# A nanobody against a DUF433 domain-containing protein

This site on a DUF433 domain-containing protein posed a mixed chemical problem. Aromatic rings lay among hydroxyls, amides and charged groups, spread over helices and loops. Covering a ring can be favorable, but covering its polar neighbor strips away water, a cost usually repaid only if the binder supplies a new partner.

Target sequence: MTPTTIDAQLAQLDRTEKARVFQHLALDLVHAWPGVEKTPGIQGGDACIVRTRIPIWTLESYRRLGWNDERILTNFPTLREADLLYAWLYVDANRQEIEAALREQEAA

Starting nanobody (VHH) sequence: QLQLVESGGGLVQAGGSMRLSCAASGTIFGYEMGWHRQAPGKQRELVAKIFPKRPYYDDSVKGRFTISRDNTKNTVYLQMNSLKVEDTAVYYCAAESLQRLDEEYWGQGTQVTVSS

Folding the sequences together gives this model.
Amino acid sequence: MTPTTIDAQLAQLDRTEKARVFQHLALDLVHAWPGVEKTPGIQGGDACIVRTRIPIWTLESYRRLGWNDERILTNFPTLREADLLYAWLYVDANRQEIEAALREQEAA
Amino acid sequence: QLQLVESGGGLVQAGGSMRLSCAASGTIFGYEMGWHRQAPGKQRELVAKIFPKRPYYDDSVKGRFTISRDNTKNTVYLQMNSLKVEDTAVYYCAAESLQRLDEEYWGQGTQVTVSS
Repeated sequence: MTPTTIDAQLAQLDRTEKARVFQHLALDLVHAWPGVEKTPGIQGGDACIVRTRIPIWTLESYRRLGWNDERILTNFPTLREADLLYAWLYVDANRQEIEAALREQEAA
Repeated sequence: QLQLVESGGGLVQAGGSMRLSCAASGTIFGYEMGWHRQAPGKQRELVAKIFPKRPYYDDSVKGRFTISRDNTKNTVYLQMNSLKVEDTAVYYCAAESLQRLDEEYWGQGTQVTVSS
């Protein structure tokens, strides 16, 4: 595979597809989730958007209430479009973790 | 820049109930809301906190106190049942930002006195 072939393939990807490729590479090379961090002592160690204490499961709960990305960004003004893109990719890749967190919030 | 004002405190007999309210000057959306208390000669301690609807309680109040929030009224409540003399303290409302680390706001406090 040549650098030109890879460049052509990447140029055909939309933003979501590029972010999925980036997530895959980050996990493979450095075992990291782009835009997401688990920090001891912050929200019980739940996965949060980097720079914030906003748990991924919280954002998913609003999406399930019918909020679109624009409404979320309006109500969480320190977030950027890219933050939500990585959040939804994280949800897709970690469904069991996020479902468990949502169930725990309902039981409380 | 969020202002918090507690109300509902006062004198109550042991075994009684009391409801505290905390009115915010703006939206409490995006904040973890909580109640802390400080008894004379003691350090301020966490009583309960909540975000969005998942509560946490200190062991000393679990089962007796209930925290709730109403985002449409920008108000947080603490329902205190089965009060004990040991619950006597100044109760403070607090808001901790989920968006900006280290951003927090405190009310001026309301006195709760539980008489035997």

Residues are numbered sequentially along each chain, without an antibody numbering scheme. Target residues are always labeled as such, and all others belong to the nanobody. Every structure and binding effect described here is a computed estimate that experiments would have to confirm. Each variant was built on the best design so far, called the template, and compared with it.

## Positions across the three CDR loops

With F51W/P55T, computed binding went down. Both swaps lay in CDR2, where one enlarged an aromatic ring and the other replaced a rigid proline with a small polar residue. Neither the starting design nor this variant could be placed reliably on the target, so contacts could not explain the drop. The starting design remained the template.

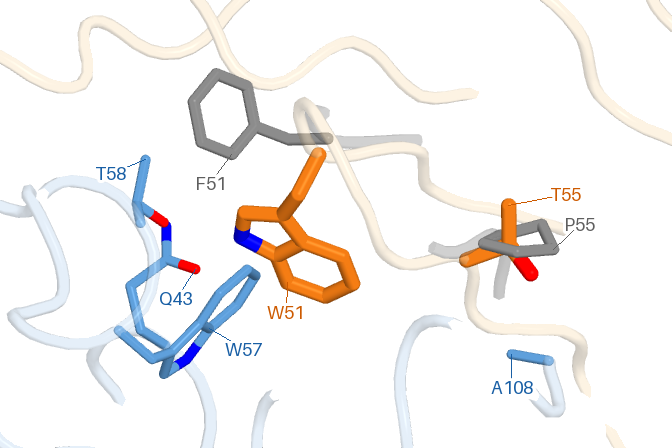
F51W/P55T near target Q43, W57, T58 and A108, with old side chains in gray, new ones in orange and target residues in blue. Here and below, any dashes link polar atoms that lie close in one sampled model; the text goes by what most predictions agree on, which may be fewer bonds.

F29H/F51L left computed binding about where it was. It put a more polar ring in CDR1 and exchanged a ring for a branched hydrocarbon in CDR2. The binding geometry was still uncertain, and two neutral swaps could not be told from two that canceled. Neither was kept.

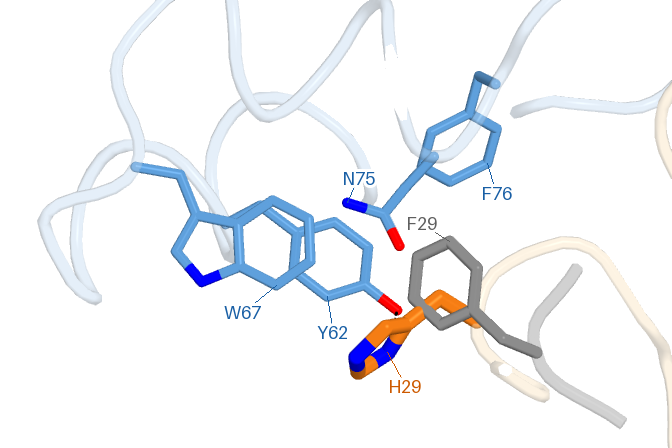
F29H beside target Y62, W67, N75 and F76.

P52A/R54H sent computed binding down. This CDR2 pair removed a proline's backbone restraint and traded a long, positive side chain for a shorter, mostly neutral ring. Either could have mattered, but there was no trustworthy arrangement of the complex to consult.

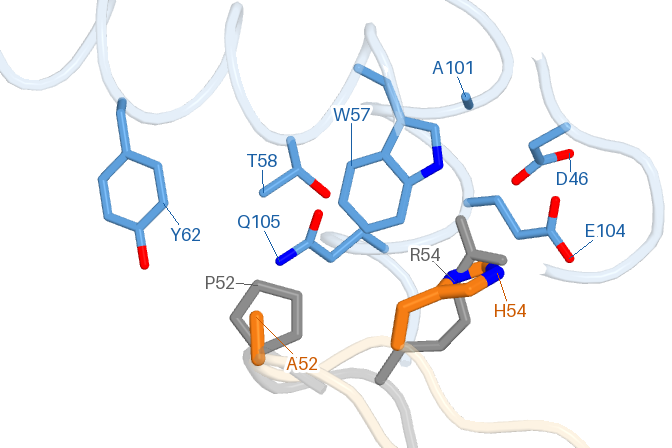
P52A/R54H with target residues including D46, W57, Y62 and Q105.

For P52Y/Q99L, computed binding went down. A bulky phenol replaced the proline in CDR2, and a hydrocarbon replaced an amide in CDR3. The added nonpolar surface did not settle the nanobody into a credible position, and the template stayed as it was.

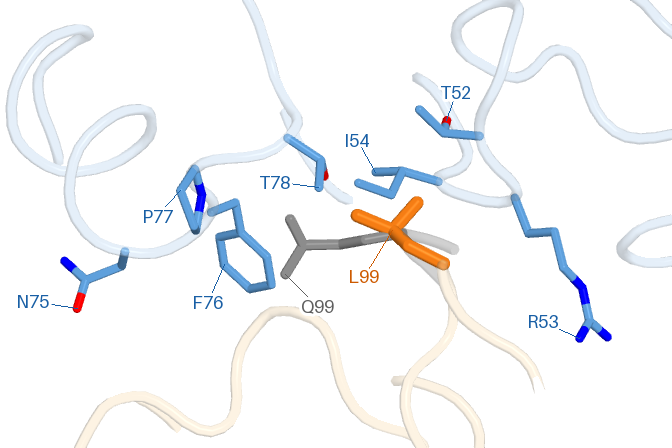
Q99L among target residues including I54, F76, P77 and T78.

The F29E/R54Y variant took computed binding down. Both swaps shifted the net charge in the negative direction, by adding a carboxylate to CDR1 and removing an arginine from CDR2. The modelled complex was too uncertain to show whether charge or shape was responsible.

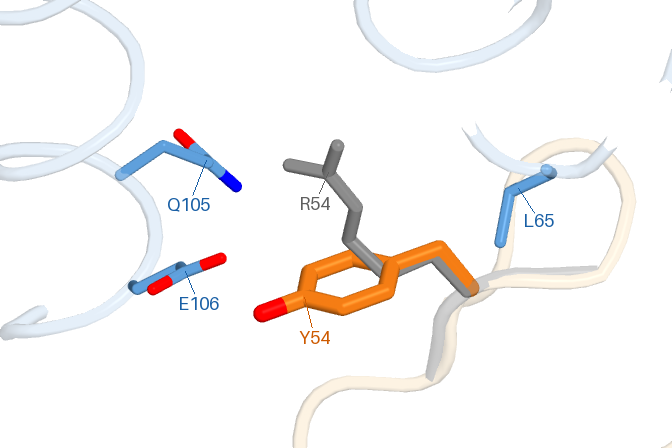
R54Y near target L65, Q105 and E106, with the old binder laid onto the new pose.

After F29S/Q99N, computed binding went down. The CDR1 ring gave way to a small hydroxyl side chain, and the CDR3 amide moved one carbon closer to the backbone. Again no dependable contacts were available, and the starting sequence was retained.

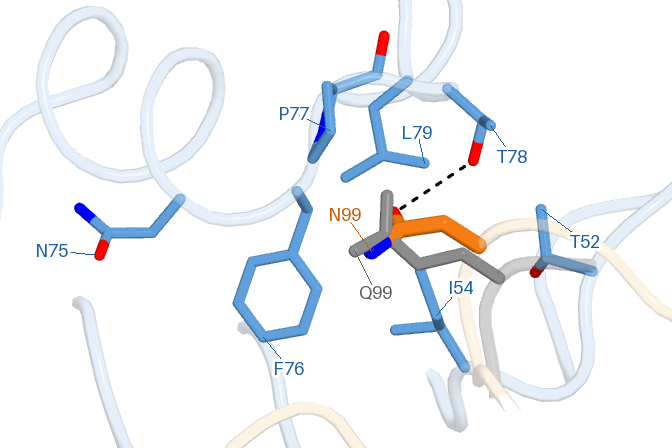
Q99N with target residues including I54, N75, F76 and T78.

## CDR1, CDR2 and the target's aromatic residues

With G30A, computed binding went up. The nanobody now took a well-defined position, in which the new CDR1 methyl group rested against target F76. Alanine adds a little nonpolar surface and restricts a backbone that glycine leaves flexible, so either packing or a steadier loop could have explained the gain. This variant became the template.

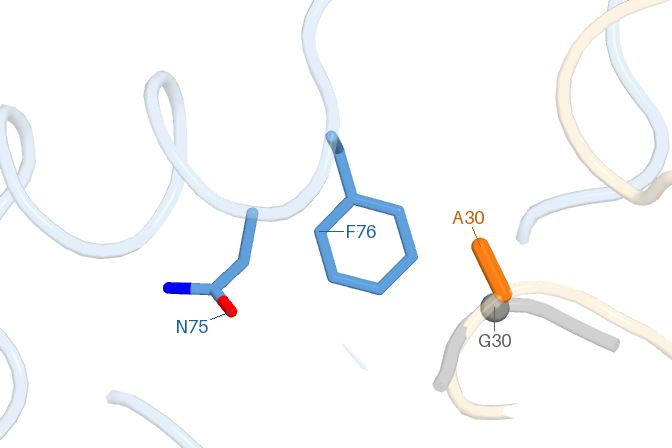
G30A next to target N75 and F76.

F29I/P52Q moved computed binding up. In CDR1, I29 touched the same residues as the phenylalanine had: target Y62, W67, N75 and F76. In CDR2, P52 had lain against target W57 and Q105, whereas Q52 lay against target W57 and T58 and hydrogen-bonded to target Y62. Nearby, F51 gained contact with target Q43 and W57, and K53 formed a salt bridge with target E106, while L101 lost contact with target R51 and T52.

An amide suits the edge of an aromatic patch, where it can meet a tyrosine hydroxyl. That was a plausible source of the gain, although the two swaps were not separated. Both were carried forward.

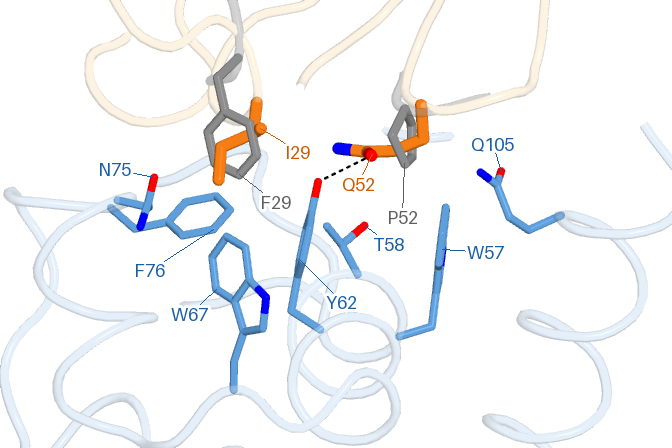
F29I/P52Q with target W57, T58, Y62, W67, N75, F76 and Q105.

## The surface from target R51 to T58

L101W made no appreciable difference to computed binding. The CDR3 leucine had rested on target R53. Tryptophan kept that contact, reached target I42 and hydrogen-bonded to the backbone of target R51, but the salt bridge between E32 and target R53 disappeared. The gains and the loss may have offset each other, and the template kept its leucine.

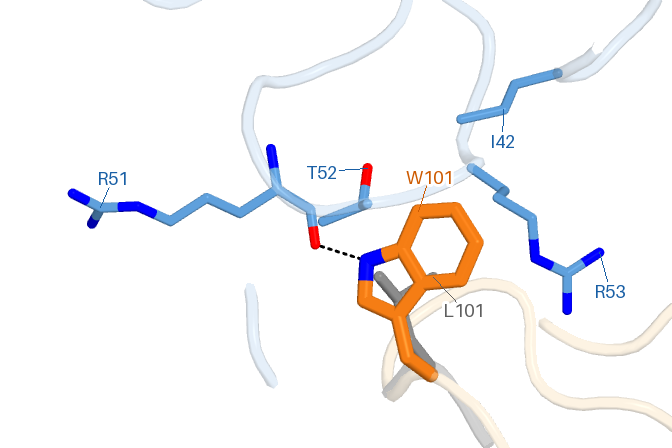
L101W beside target I42, R51, T52 and R53.

With F51W/L98A, computed binding went up sharply. F51 in CDR2 had covered target Q43, P55 and W57. W51 held on to these and also met target T58, both through packing and through a hydrogen bond. In CDR3, A98 did what leucine had done, touching target R53 and pairing with it backbone to backbone. Elsewhere, R54 gained a hydrogen bond to target Q43 and lost a salt bridge with target E104, L101 regained target T52, and S97 lost a backbone hydrogen bond to target R53.

Tryptophan offers a broader ring than phenylalanine and an NH donor, which seemed to suit a surface bearing both rings and a hydroxyl. Yet F51W had also been part of the unfavorable F51W/P55T pair, so its partner swap or the surrounding sequence evidently mattered. The credit belonged to the pair, and both swaps entered the template.

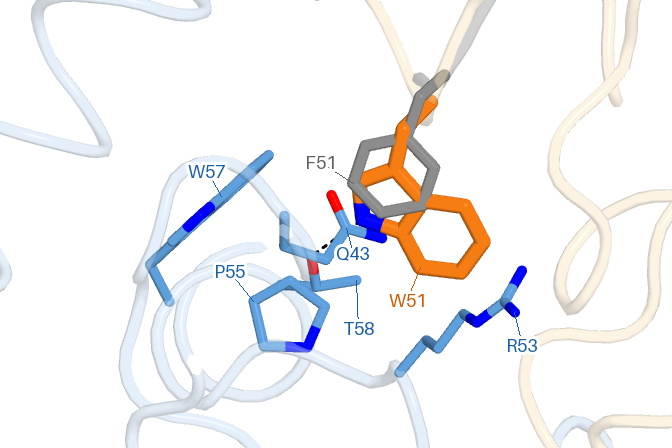
F51W among target Q43, R53, P55, W57 and T58.

## Around target F76 and T78

A30L drove computed binding far down. Leucine still touched target F76, as alanine had, but its CDR1 neighbor I29 lost target Y62 and N75, and Q52 lost target T58. New contacts from R54 to target A101 and E104, the latter a salt bridge, and from Q99 to target P77 did not compensate. The larger side chain probably pushed the loop out of its seat, and alanine stayed.

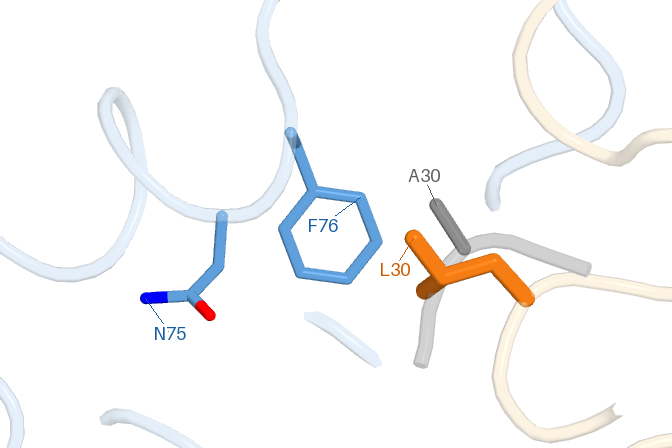
A30L next to target N75 and F76.

When Q99N was made alone, computed binding went down. In CDR3, Q99 had lain against target I54, F76 and T78, hydrogen-bonding to both the backbone and the side chain of that threonine. Asparagine kept target F76 and T78 and still formed hydrogen bonds with the latter, but it no longer reached target I54, and R100 lost its contact with target T78. Glutamine's extra length appeared to matter, and the template kept it.

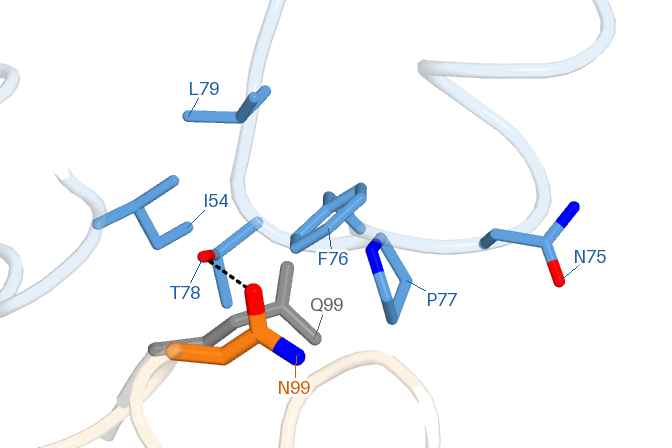
Q99N with target I54, N75, F76, P77, T78 and L79.

## CDR2 at target Q43, D46 and W57

For A30V/R54T, computed binding went down steeply. V30 preserved the contact with target F76. R54 had formed a hydrogen bond to target Q43 and a salt bridge with target D46 while lying against target W57, but threonine only grazed target W57, Q105 and A108. Q52 also lost target W57, K53 lost a backbone hydrogen bond to target Q105, and R100 lost target T78, although P55 gained target A108.

Threonine has neither the reach nor the charge of arginine, which made position 54 a likely contributor. Extra bulk at position 30 had already proved costly, however, so valine may have shared the blame. Neither swap was kept.

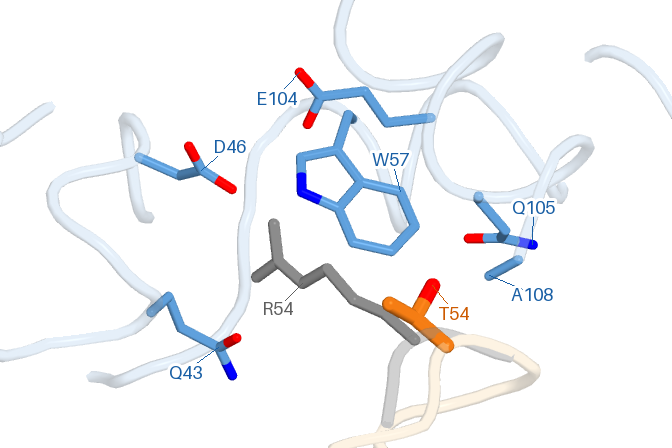
R54T near target Q43, D46, W57, E104, Q105 and A108.

W51A/R54F brought computed binding down by a wide margin. It removed the indole that had spanned target Q43, P55, W57 and T58, together with the positive charge facing target D46. The variant could no longer be placed with confidence, so its new contacts were unknown. A ring at position 54 evidently did not make up for what the pair had taken away.

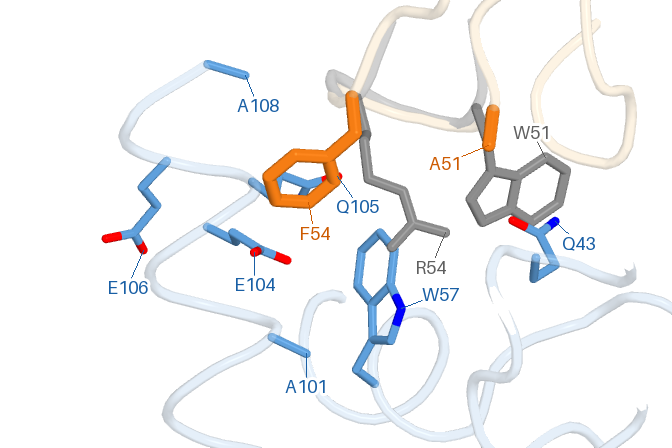
W51A/R54F laid onto the earlier design's pose, with target residues including Q43, W57, E104 and Q105.

With W51Q/R54Q, computed binding went a long way down. The template's contacts around target Q43, D46, W57 and T58 gave way to another uncertain complex. Glutamines could in principle have formed hydrogen bonds at both positions, so the result suggested a need for the broad ring, the charge or both. W51 and R54 remained in the template.

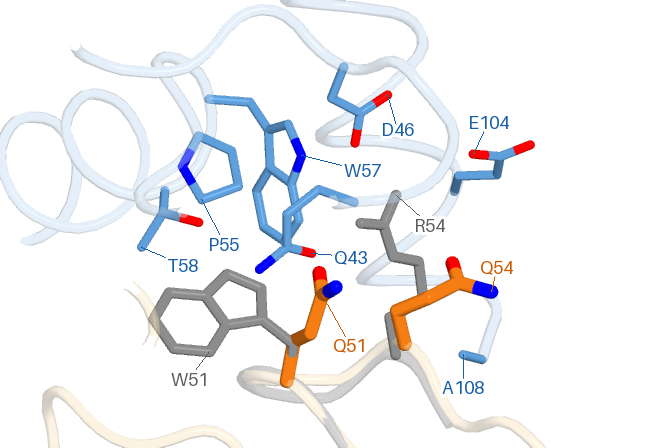
W51Q/R54Q laid onto the earlier design's pose, with target residues including Q43, D46, P55, W57 and T58.

## The glutamines facing target T78 and Y62

Q99I took computed binding down. Isoleucine kept the CDR3 packing against target I54, F76 and T78 and added target P77, but the hydrogen bonds to target T78 were gone. Wider nonpolar contact apparently did not repay the loss of those polar partners, and the swap was dropped.

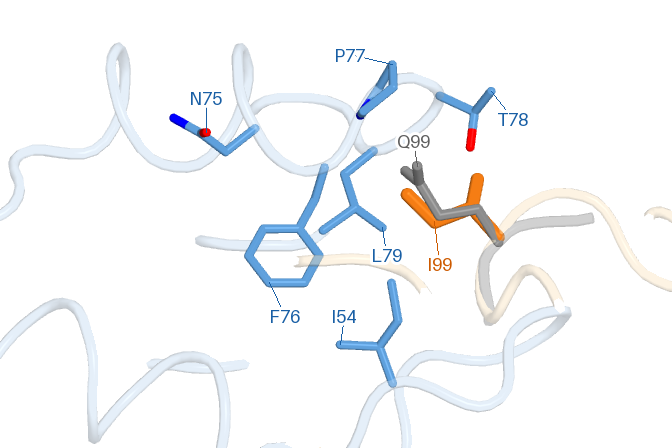
Q99I among target I54, N75, F76, P77, T78 and L79.

Following Q52L, computed binding went down sharply. In this template, Q52 in CDR2 touched target W57, T58 and Y62 and hydrogen-bonded to that tyrosine. Leucine touched only target W57 and Q105, the same partners the original proline had. Because leucine and glutamine are similar in size, the result pointed to the amide and its fit against target Y62. The glutamine was retained.

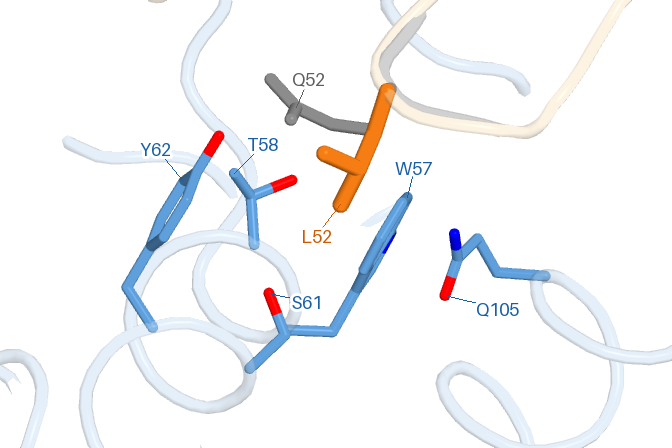
Q52L beside target W57, T58, S61, Y62 and Q105.

## The whole interface

The best design overall was F29I/G30A/F51W/P52Q/L98A. Its computed binding was far above that of the starting nanobody, and its interface was predicted with confidence.

Final sequence: QLQLVESGGGLVQAGGSMRLSCAASGTIIAYEMGWHRQAPGKQRELVAKIWQKRPYYDDSVKGRFTISRDNTKNTVYLQMNSLKVEDTAVYYCAAESAQRLDEEYWGQGTQVTVSS

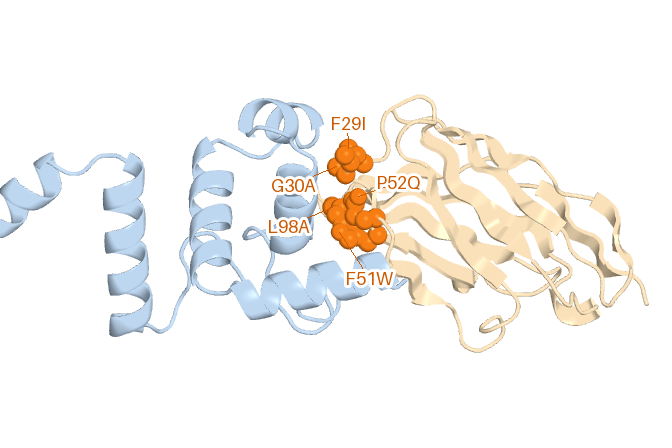
The final complex, with the target in pale blue, the binder in pale orange and the side chains of F29I/G30A/F51W/P52Q/L98A as orange spheres.

## What the target surface asked of a binder

In CDR1, the predictions favored nonpolar side chains of carefully limited size. I29 covered target Y62, W67, N75 and F76, though its advantage over phenylalanine was never isolated. Position 30 called for alanine against target F76, with glycine apparently offering too little and leucine far too much.

In CDR2, they favored side chains that combined packing with a polar interaction. Around target W57, W51 hydrogen-bonded to target T58, Q52 to target Y62, and R54 engaged target Q43 and D46. The evidence was most direct for Q52, since positions 51 and 54 were only ever changed alongside another swap. K53 added contact with target Q105, and framework N71 also hydrogen-bonded to target Y62.

In CDR3, the favored residue at position 99 was glutamine, long enough to reach target I54 and polar enough to pair with target T78, which R100 also touched. Target R53 was held by a salt bridge from E96, packing from L101 and a backbone hydrogen bond from position 98, where alanine sufficed. Tryptophan at position 101 brought no net gain.

The predictions argued against adding bulk at position 30, shortening Q99, replacing either Q52 or Q99 with a hydrocarbon, and giving up W51 and R54 together. Overall, they favored a binder that covered the target's rings while still supplying partners for the polar groups beside them.